Q: A phenylalanine stands out from a helix of the target, a polyketide cyclase/dehydrase/lipid transport protein from Actinomycetes. How does this nanobody meet it?

Target: MITVSRTLQVAPSPSVVFAYLEDFTRTQEWDPGTVTTTRSDPPGTALGVGAHFHNVSTYRGRETQLDYVCTVHEQDRHLVFEGRNRTVHAADDLTLAPSATGGTVVTYRARFAFQRWVRYVEPFLRRGFEPIADETVARLTEVLDRLP

Starting nanobody: QVQLVESGGGSVQAGGSLRLSCAASGYTRNAFFMGWFRQAPGKEREGVAALYPEDGTPYYADSVKGRFTVSLDNAKNTVYLQMNSLKPEDTALYYCAALTFDDSDGENSDPKLYWGQGTQVTVSA

Backbone model:
């Protein structure tokens, strides 16, 4: 299992940040690799635990697809989205806490589980994910700081 | 049918050099990742050196930094490992690996990690 973790500080309050992040379709705006993220549950399904999404992403010129579900929805504090396809299980784990300055500290943990062979290549794969995580954090910070 | 074929292994005295080659076939796009791994007797397989073919960014295990160089010839779809200043502890079976798509799986299939058969490197004191 590969884990990449970043912490960012943003100006909006936890409730504003949470309202943005709970809608996983917004990954189109802040995740550099995402082409589209759309609802894949019946129309009118509420956001929260059990909300389903379809993600199309690119990496190194190739499209990949994952089906995501929200598995943790703790108002203003914690969101987890778990994605799967045939070969990977991904989890995007977002925790929110108030900052000393009235904004929000967001901790983003991306976890990836591949087949068992991944343990042989994990150090190299993690090193390859680190620059992507840096870009994602920079983009997410920019997007969140622009929220009204 | 992804195939990886290693060559260039052999025996050398400490301080010597070897160059390993891995010819890859069975996919038409750049692999996400290509690299060299090794397994000494009684030990687990470990990563040695790797690169991302799209931009050529290399990565090295700490134990080989400054001694080994990984490179890719895109025209031949061949990844190389130049091993200098070899030590007895570098003795191992060296495997090429690629994280890529098999052409037979279609354009939007998920990538898999493929391995070669390995080439032996033996470094004597």
């Amino acid at each position: 299992m590969i884990t990449v973790s970043r912490t960012l500080q943003v100006a909006p309050s936890p409730s504003v940040v949470f309202a943005y992040l709970e809608d996983f379709t917004r990954t189109q705006e802040w995740d550099p690799g995402t082409v589209t993220t759309t609802r894949s549950d019946p129309p009118g399904t509420a956001l929260g635990v059990g909300a389903h999404f379809h993600n199309v992403s690119t990496y190194r010129g190739r499209e990949t697809q994952l089906d995501y579900v929200c598995t943790v929805h703790e108002q203003d504090r914690h969101l987890v989205f778990e994605g799967r396809n045939r070969t990977v299980h991904a989890a995007d784990d977002l925790t929110l806490a108030p900052s000393a300055t009235g904004g929000t500290v967001v901790t983003y943990r991306a976890r990836f589980a591949f087949q068992r062979w991944v343990r042989y290549v994990e150090p190299f794969l993690r090193r390859g994910f680190e620059p992507i995580a840096d870009e994602t954090v920079a983009r997410l910070t920019e997007v969140l700081d622009r929220l009204p | 049918q992804v195939q990886l074929v290693e060559s260039g292994g052999g025996s050398v005295q400490a301080g010597g050099s070897l160059r390993l080659s891995c010819a890859a076939s069975g996919y038409t796009r750049n692999a996400f990742f290509m690299g060299w791994f090794r397994q000494a007797p009684g030990k687990e397989r470990e990563g040695v050196a790797a690169l991302y073919p799209e931009d050529g960014t290399p990565y090295y295990a700490d134990s080989v930094k400054g001694r080994f160089t990984v490179s890719l010839d895109n025209a031949k779809n061949t990844v190389y490992l130049q091993m200098n200043s070899l030590k007895p502890e570098d003795t191992a079976l060296y495997y090429c690996a690629a994280l890529t798509f098999d052409d037979s799986d279609g354009e939007n299939s998920d990538p898999k990690l493929y391995w070669g058969q390995g080439t032996q490197v033996t470094v004597s004191a």

A: Binder F33, F37, A50 and Y59 surround that residue, target F124, while CDR2 also meets target loop residue R60. Numbering is sequential along each chain, not by an antibody scheme. Structures and outcomes alike come from computational prediction, not measurement.

Q: Each variant alters the template, the best nanobody so far. What do Y52→F and E107→Y do?

A: Predicted binding is stronger, making this the template. In CDR2, F52 gives up a hydrogen bond to the target's F124 backbone but adds contact with L125. In CDR3, E107 only grazed target R62, whereas Y107 lies against E63 and Q65, its backbone hydrogen-bonding to the latter. Either change could be responsible.

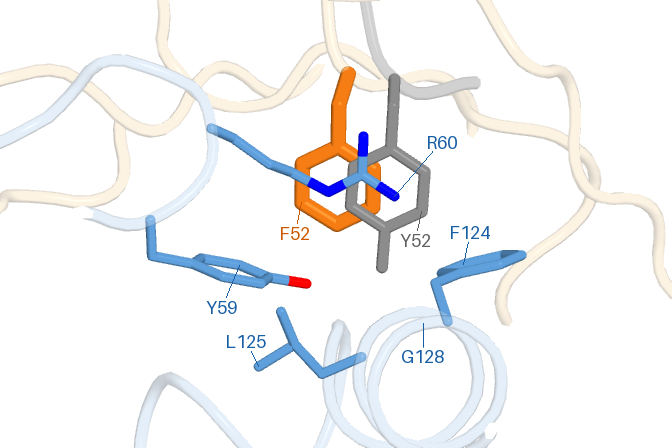
Y52→F near target R60, F124 and L125, with the old side chain gray, the new one orange and the target blue. Each close-up shows one of several predicted models, with close polar atoms joined by dashes; the text goes by what most predictions agree on, which may be fewer bonds.

Q: And Y59→L, L99→Y and F101→Q?

A: Predicted binding is far weaker, so the template stays. Binder Y59 touched target R60, F124 and R127, while CDR3's L99 and F101 touched target W117 and R62. No reliable complex emerges, leaving the cause uncertain.

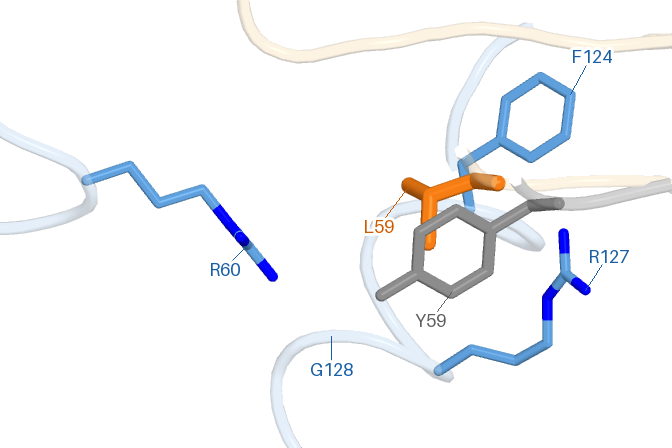
Binder Y59→L near target R60, F124 and R127.

Q: What about F33→L with E54→Y?

A: Both are kept, as predicted binding strengthens. CDR1's smaller L33 retains target V121 but releases F124. Y54 extends its position's contact from target R60 to G61, plausibly because a flat ring fits well along this loop.

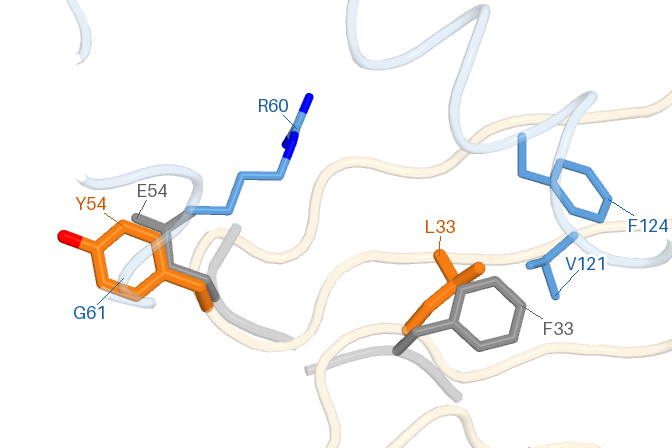
F33→L and E54→Y near target R60, G61, V121 and F124.

Q: How do D103→N and L113→S fare?

A: They give far weaker predicted binding and are dropped. D103 formed a salt bridge with target R62, and L113 nestled among target W117, Y120 and V121. The new arrangement is uncertain, but asparagine lacks the charge, and serine is probably too small and polar for that hydrophobic patch.

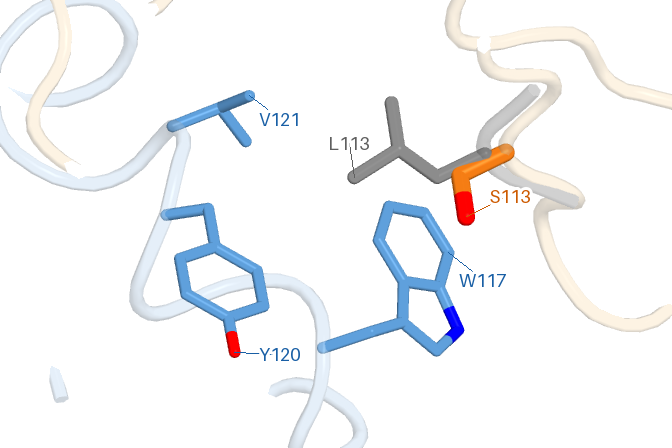
L113→S near target W117, Y120 and V121.

Q: What follows from F32→V, D105→L and K112→R?

A: Weaker predicted binding, so none stays. F32 spanned target Y59, R62 and L125, but valine reaches only the tyrosine. L105 forfeits a salt bridge to target R86, while position 112 skims target W117 either way. Either loss could matter.

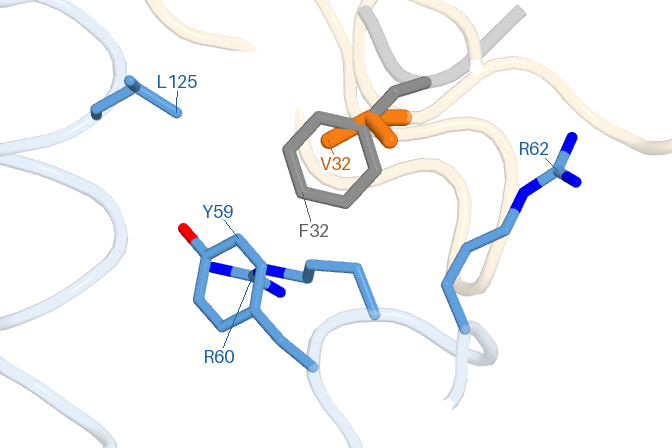
F32→V near target Y59, R62 and L125.

Q: And Y54→R with Y107→E?

A: Predicted binding weakens, and both tyrosines remain. R54 keeps target G61 but loses R60, perhaps through charge repulsion. E107 merely brushes target Q65, where the ring rested firmly.

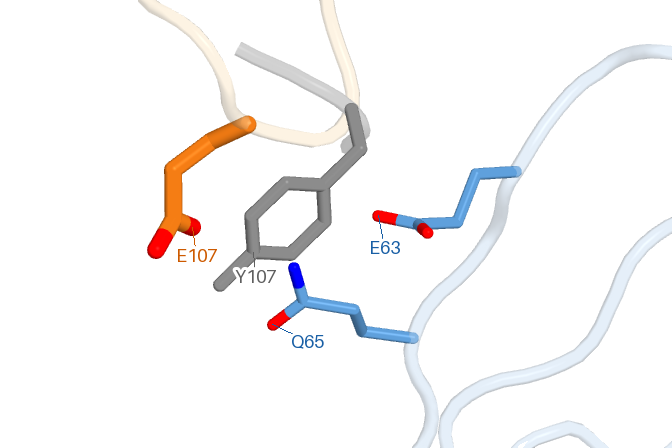
Y107→E near target E63 and Q65.

Q: What of L33→G, A50→V and L99→F?

A: The template stands, because predicted binding is far weaker. These positions touched target V121, F124 and W117, respectively. Glycine may leave a hole and the larger residues may crowd the helix, but there is no dependable model to check.

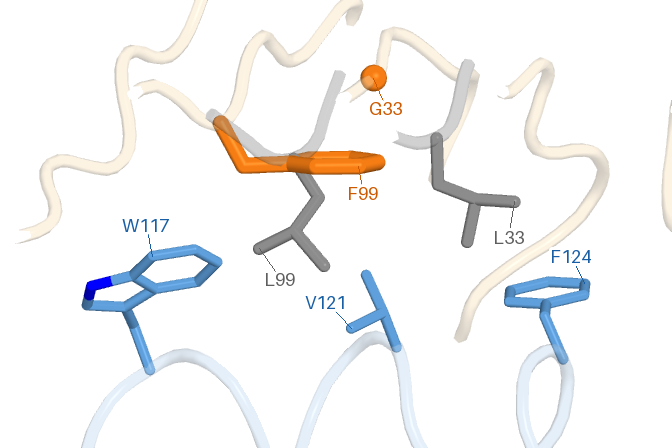
L99→F and L33→G near target W117, V121 and F124.

Q: How about N30→G and P58→A?

A: Predicted binding grows stronger, and both carry forward. N30 had no lasting contact, whereas G30's backbone hydrogen-bonds to target R62, possibly helped by glycine's flexibility. Position 58 makes no steady contact, though neighbouring binder Y59 trades its hydrogen bond to target R60 for one to the R127 backbone.

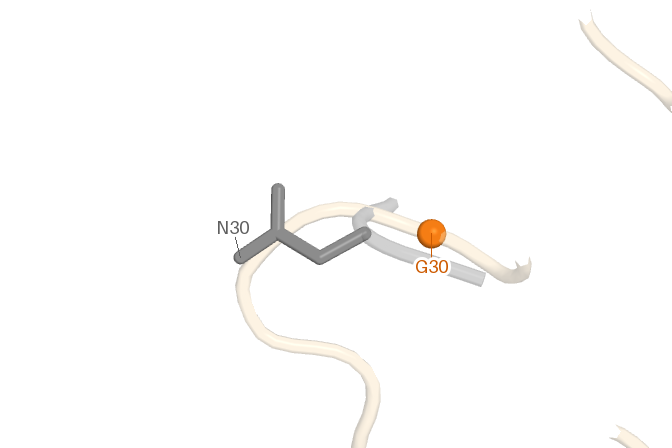
N30→G, with no target residue close enough to draw.

Q: What happens with D55→E and Y59→F?

A: The pair is set aside for weaker predicted binding. E55 preserves the salt bridge to target R60. F59 still rests on target F124, R127 and G128, but lacks the hydroxyl that bonds to R127's backbone, a plausible cost.

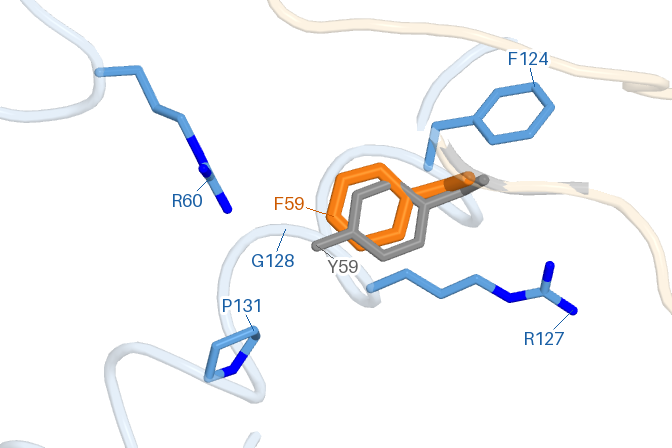
Binder Y59→F near target F124, R127 and G128.

Q: And T57→V with T100→V?

A: Stronger predicted binding makes this the template. Position 57 still just grazes target R60, and position 100 has no steady contact before or after, so the contacts do not explain the gain.

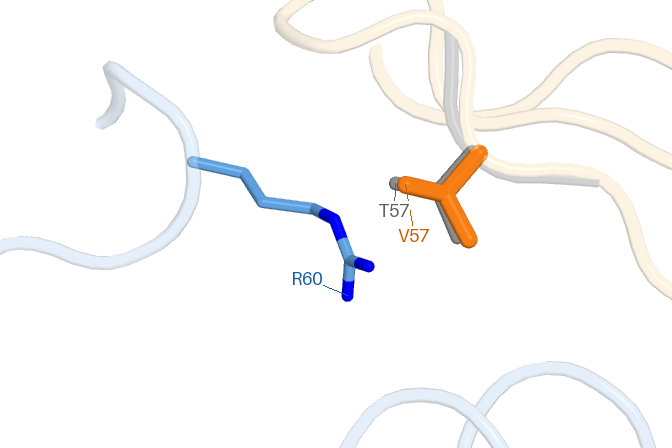
T57→V near target R60.

Q: What do V57→Y and D110→E bring?

A: Far weaker predicted binding, and neither is retained. Y57 gains contact with target R60 and P131. E110 keeps target T87 but loses the R86 salt bridge, which binder D105 picks up. Binder L113 also leaves target Y120, so the larger side chains may disturb the fit.

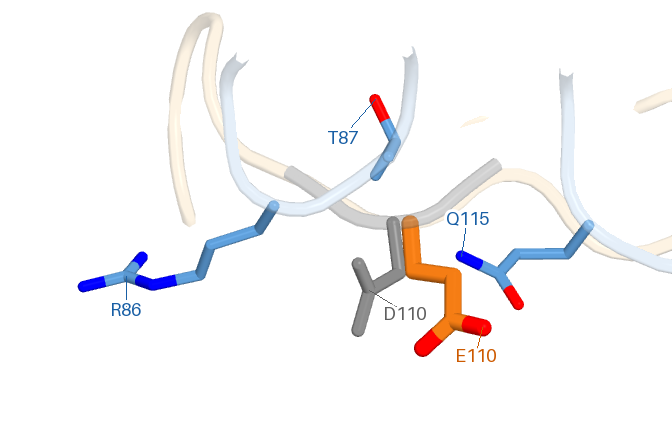
D110→E near target R86 and T87.

Q: How about G30→Y and L113→E?

A: Predicted binding becomes far weaker, leaving the template unchanged. Y30 loses the backbone bond to target R62 and only skims R60 and G61. E113 keeps target W117 but loses Y120 and V121, consistent with a charge being ill suited to that greasy surface.

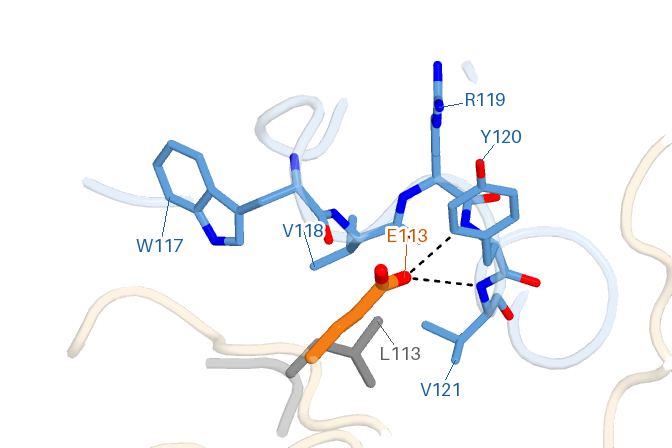
L113→E near target W117, Y120 and V121.

Q: And G30→D, Y54→E, D110→W and L113→Q together?

A: All are discarded, with far weaker predicted binding. The original residues engaged target R62, the R60–G61 loop, R86 and T87, and the helix around W117. No trustworthy arrangement emerges, so blame cannot be divided, although this again puts a polar residue at 113.

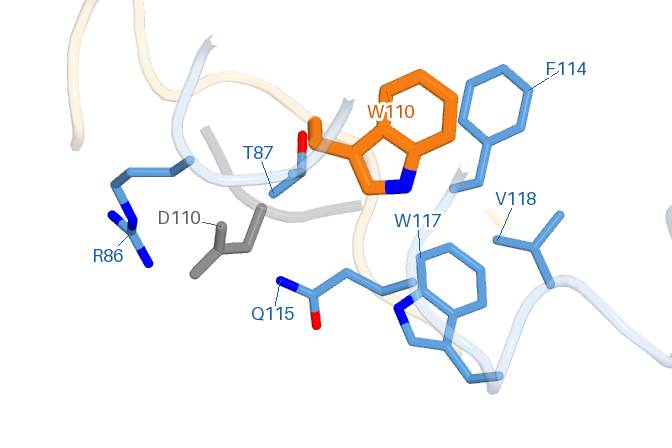
D110→W near target R86, T87 and W117.

Q: What comes of R29→P, D102→E, D110→R and P111→A?

A: Predicted binding is stronger, and all enter the template. P29 gives up contact with target G61 and R62, removing a positive charge beside the latter. Position 102 still has no steady contact, and A111 touches target T87 and W117 more lightly than proline did. R110 lies against target R86 despite their like charges, replacing a salt bridge. Meanwhile binder G106 gains hydrogen bonds to target Q65 and N85, and Y107 to target D67, suggesting that CDR3 settles differently.

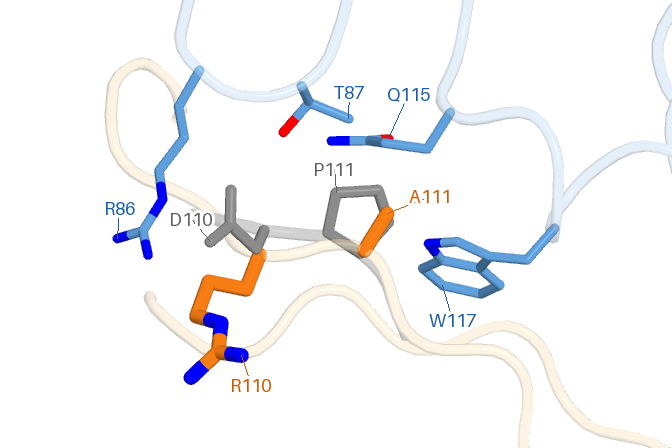
D110→R and P111→A near target R86, T87 and W117.

Q: What about F52→Y, D103→G and K112→E?

A: These are adopted, since predicted binding strengthens. Y52 loses target L125 but regains the hydrogen bond to F124's backbone. Positions 103 and 112 have no steady contact before or after. Both swaps at 52 accompanied gains alongside other changes, so the hydroxyl's value is unsettled.

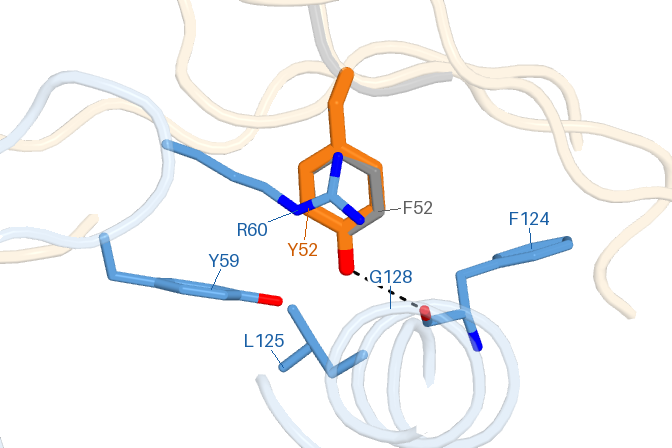
F52→Y near target R60, F124 and L125.

Q: Which design comes out best?

A: This last variant, with far stronger predicted binding than the start and a confidently modelled interface.

Final nanobody: QVQLVESGGGSVQAGGSLRLSCAASGYTPGAFLMGWFRQAPGKEREGVAALYPYDGVAYYADSVKGRFTVSLDNAKNTVYLQMNSLKPEDTALYYCAALVFEGSDGYNSRAELYWGQGTQVTVSA

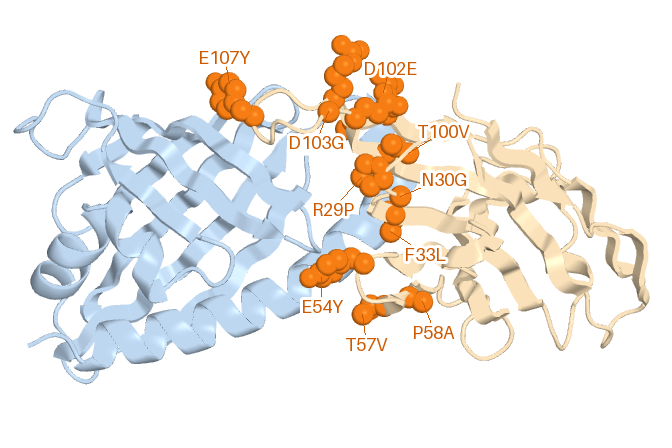
The final complex, with the target pale blue, the binder pale orange and side chains differing from the start as orange spheres.

Q: What does this target want from a binder?

A: The predictions favor hydrophobic cover for the target helix around W117, Y120, V121 and F124, supplied by binder L33, A50, L99 and L113 with framework F37, R45 and W115. Binder Y59 adds a ring against F124 and a hydroxyl for the target's R127 backbone.

Along the target's R60–R62 loop, they favor aromatics at binder 32, 52, 54 and 101, an aspartate at 55 and a glycine at 30. In CDR3, G106 and Y107 hydrogen-bond to the target's strands, while the salt bridges from binder 103 and 110 appear dispensable.

They disfavor polar residues at 113, shrinking F32, replacing the tyrosines at 54, 59 or 107, and adding bulk at 50, 57 or 99. Every change came with others, so these preferences remain inferences.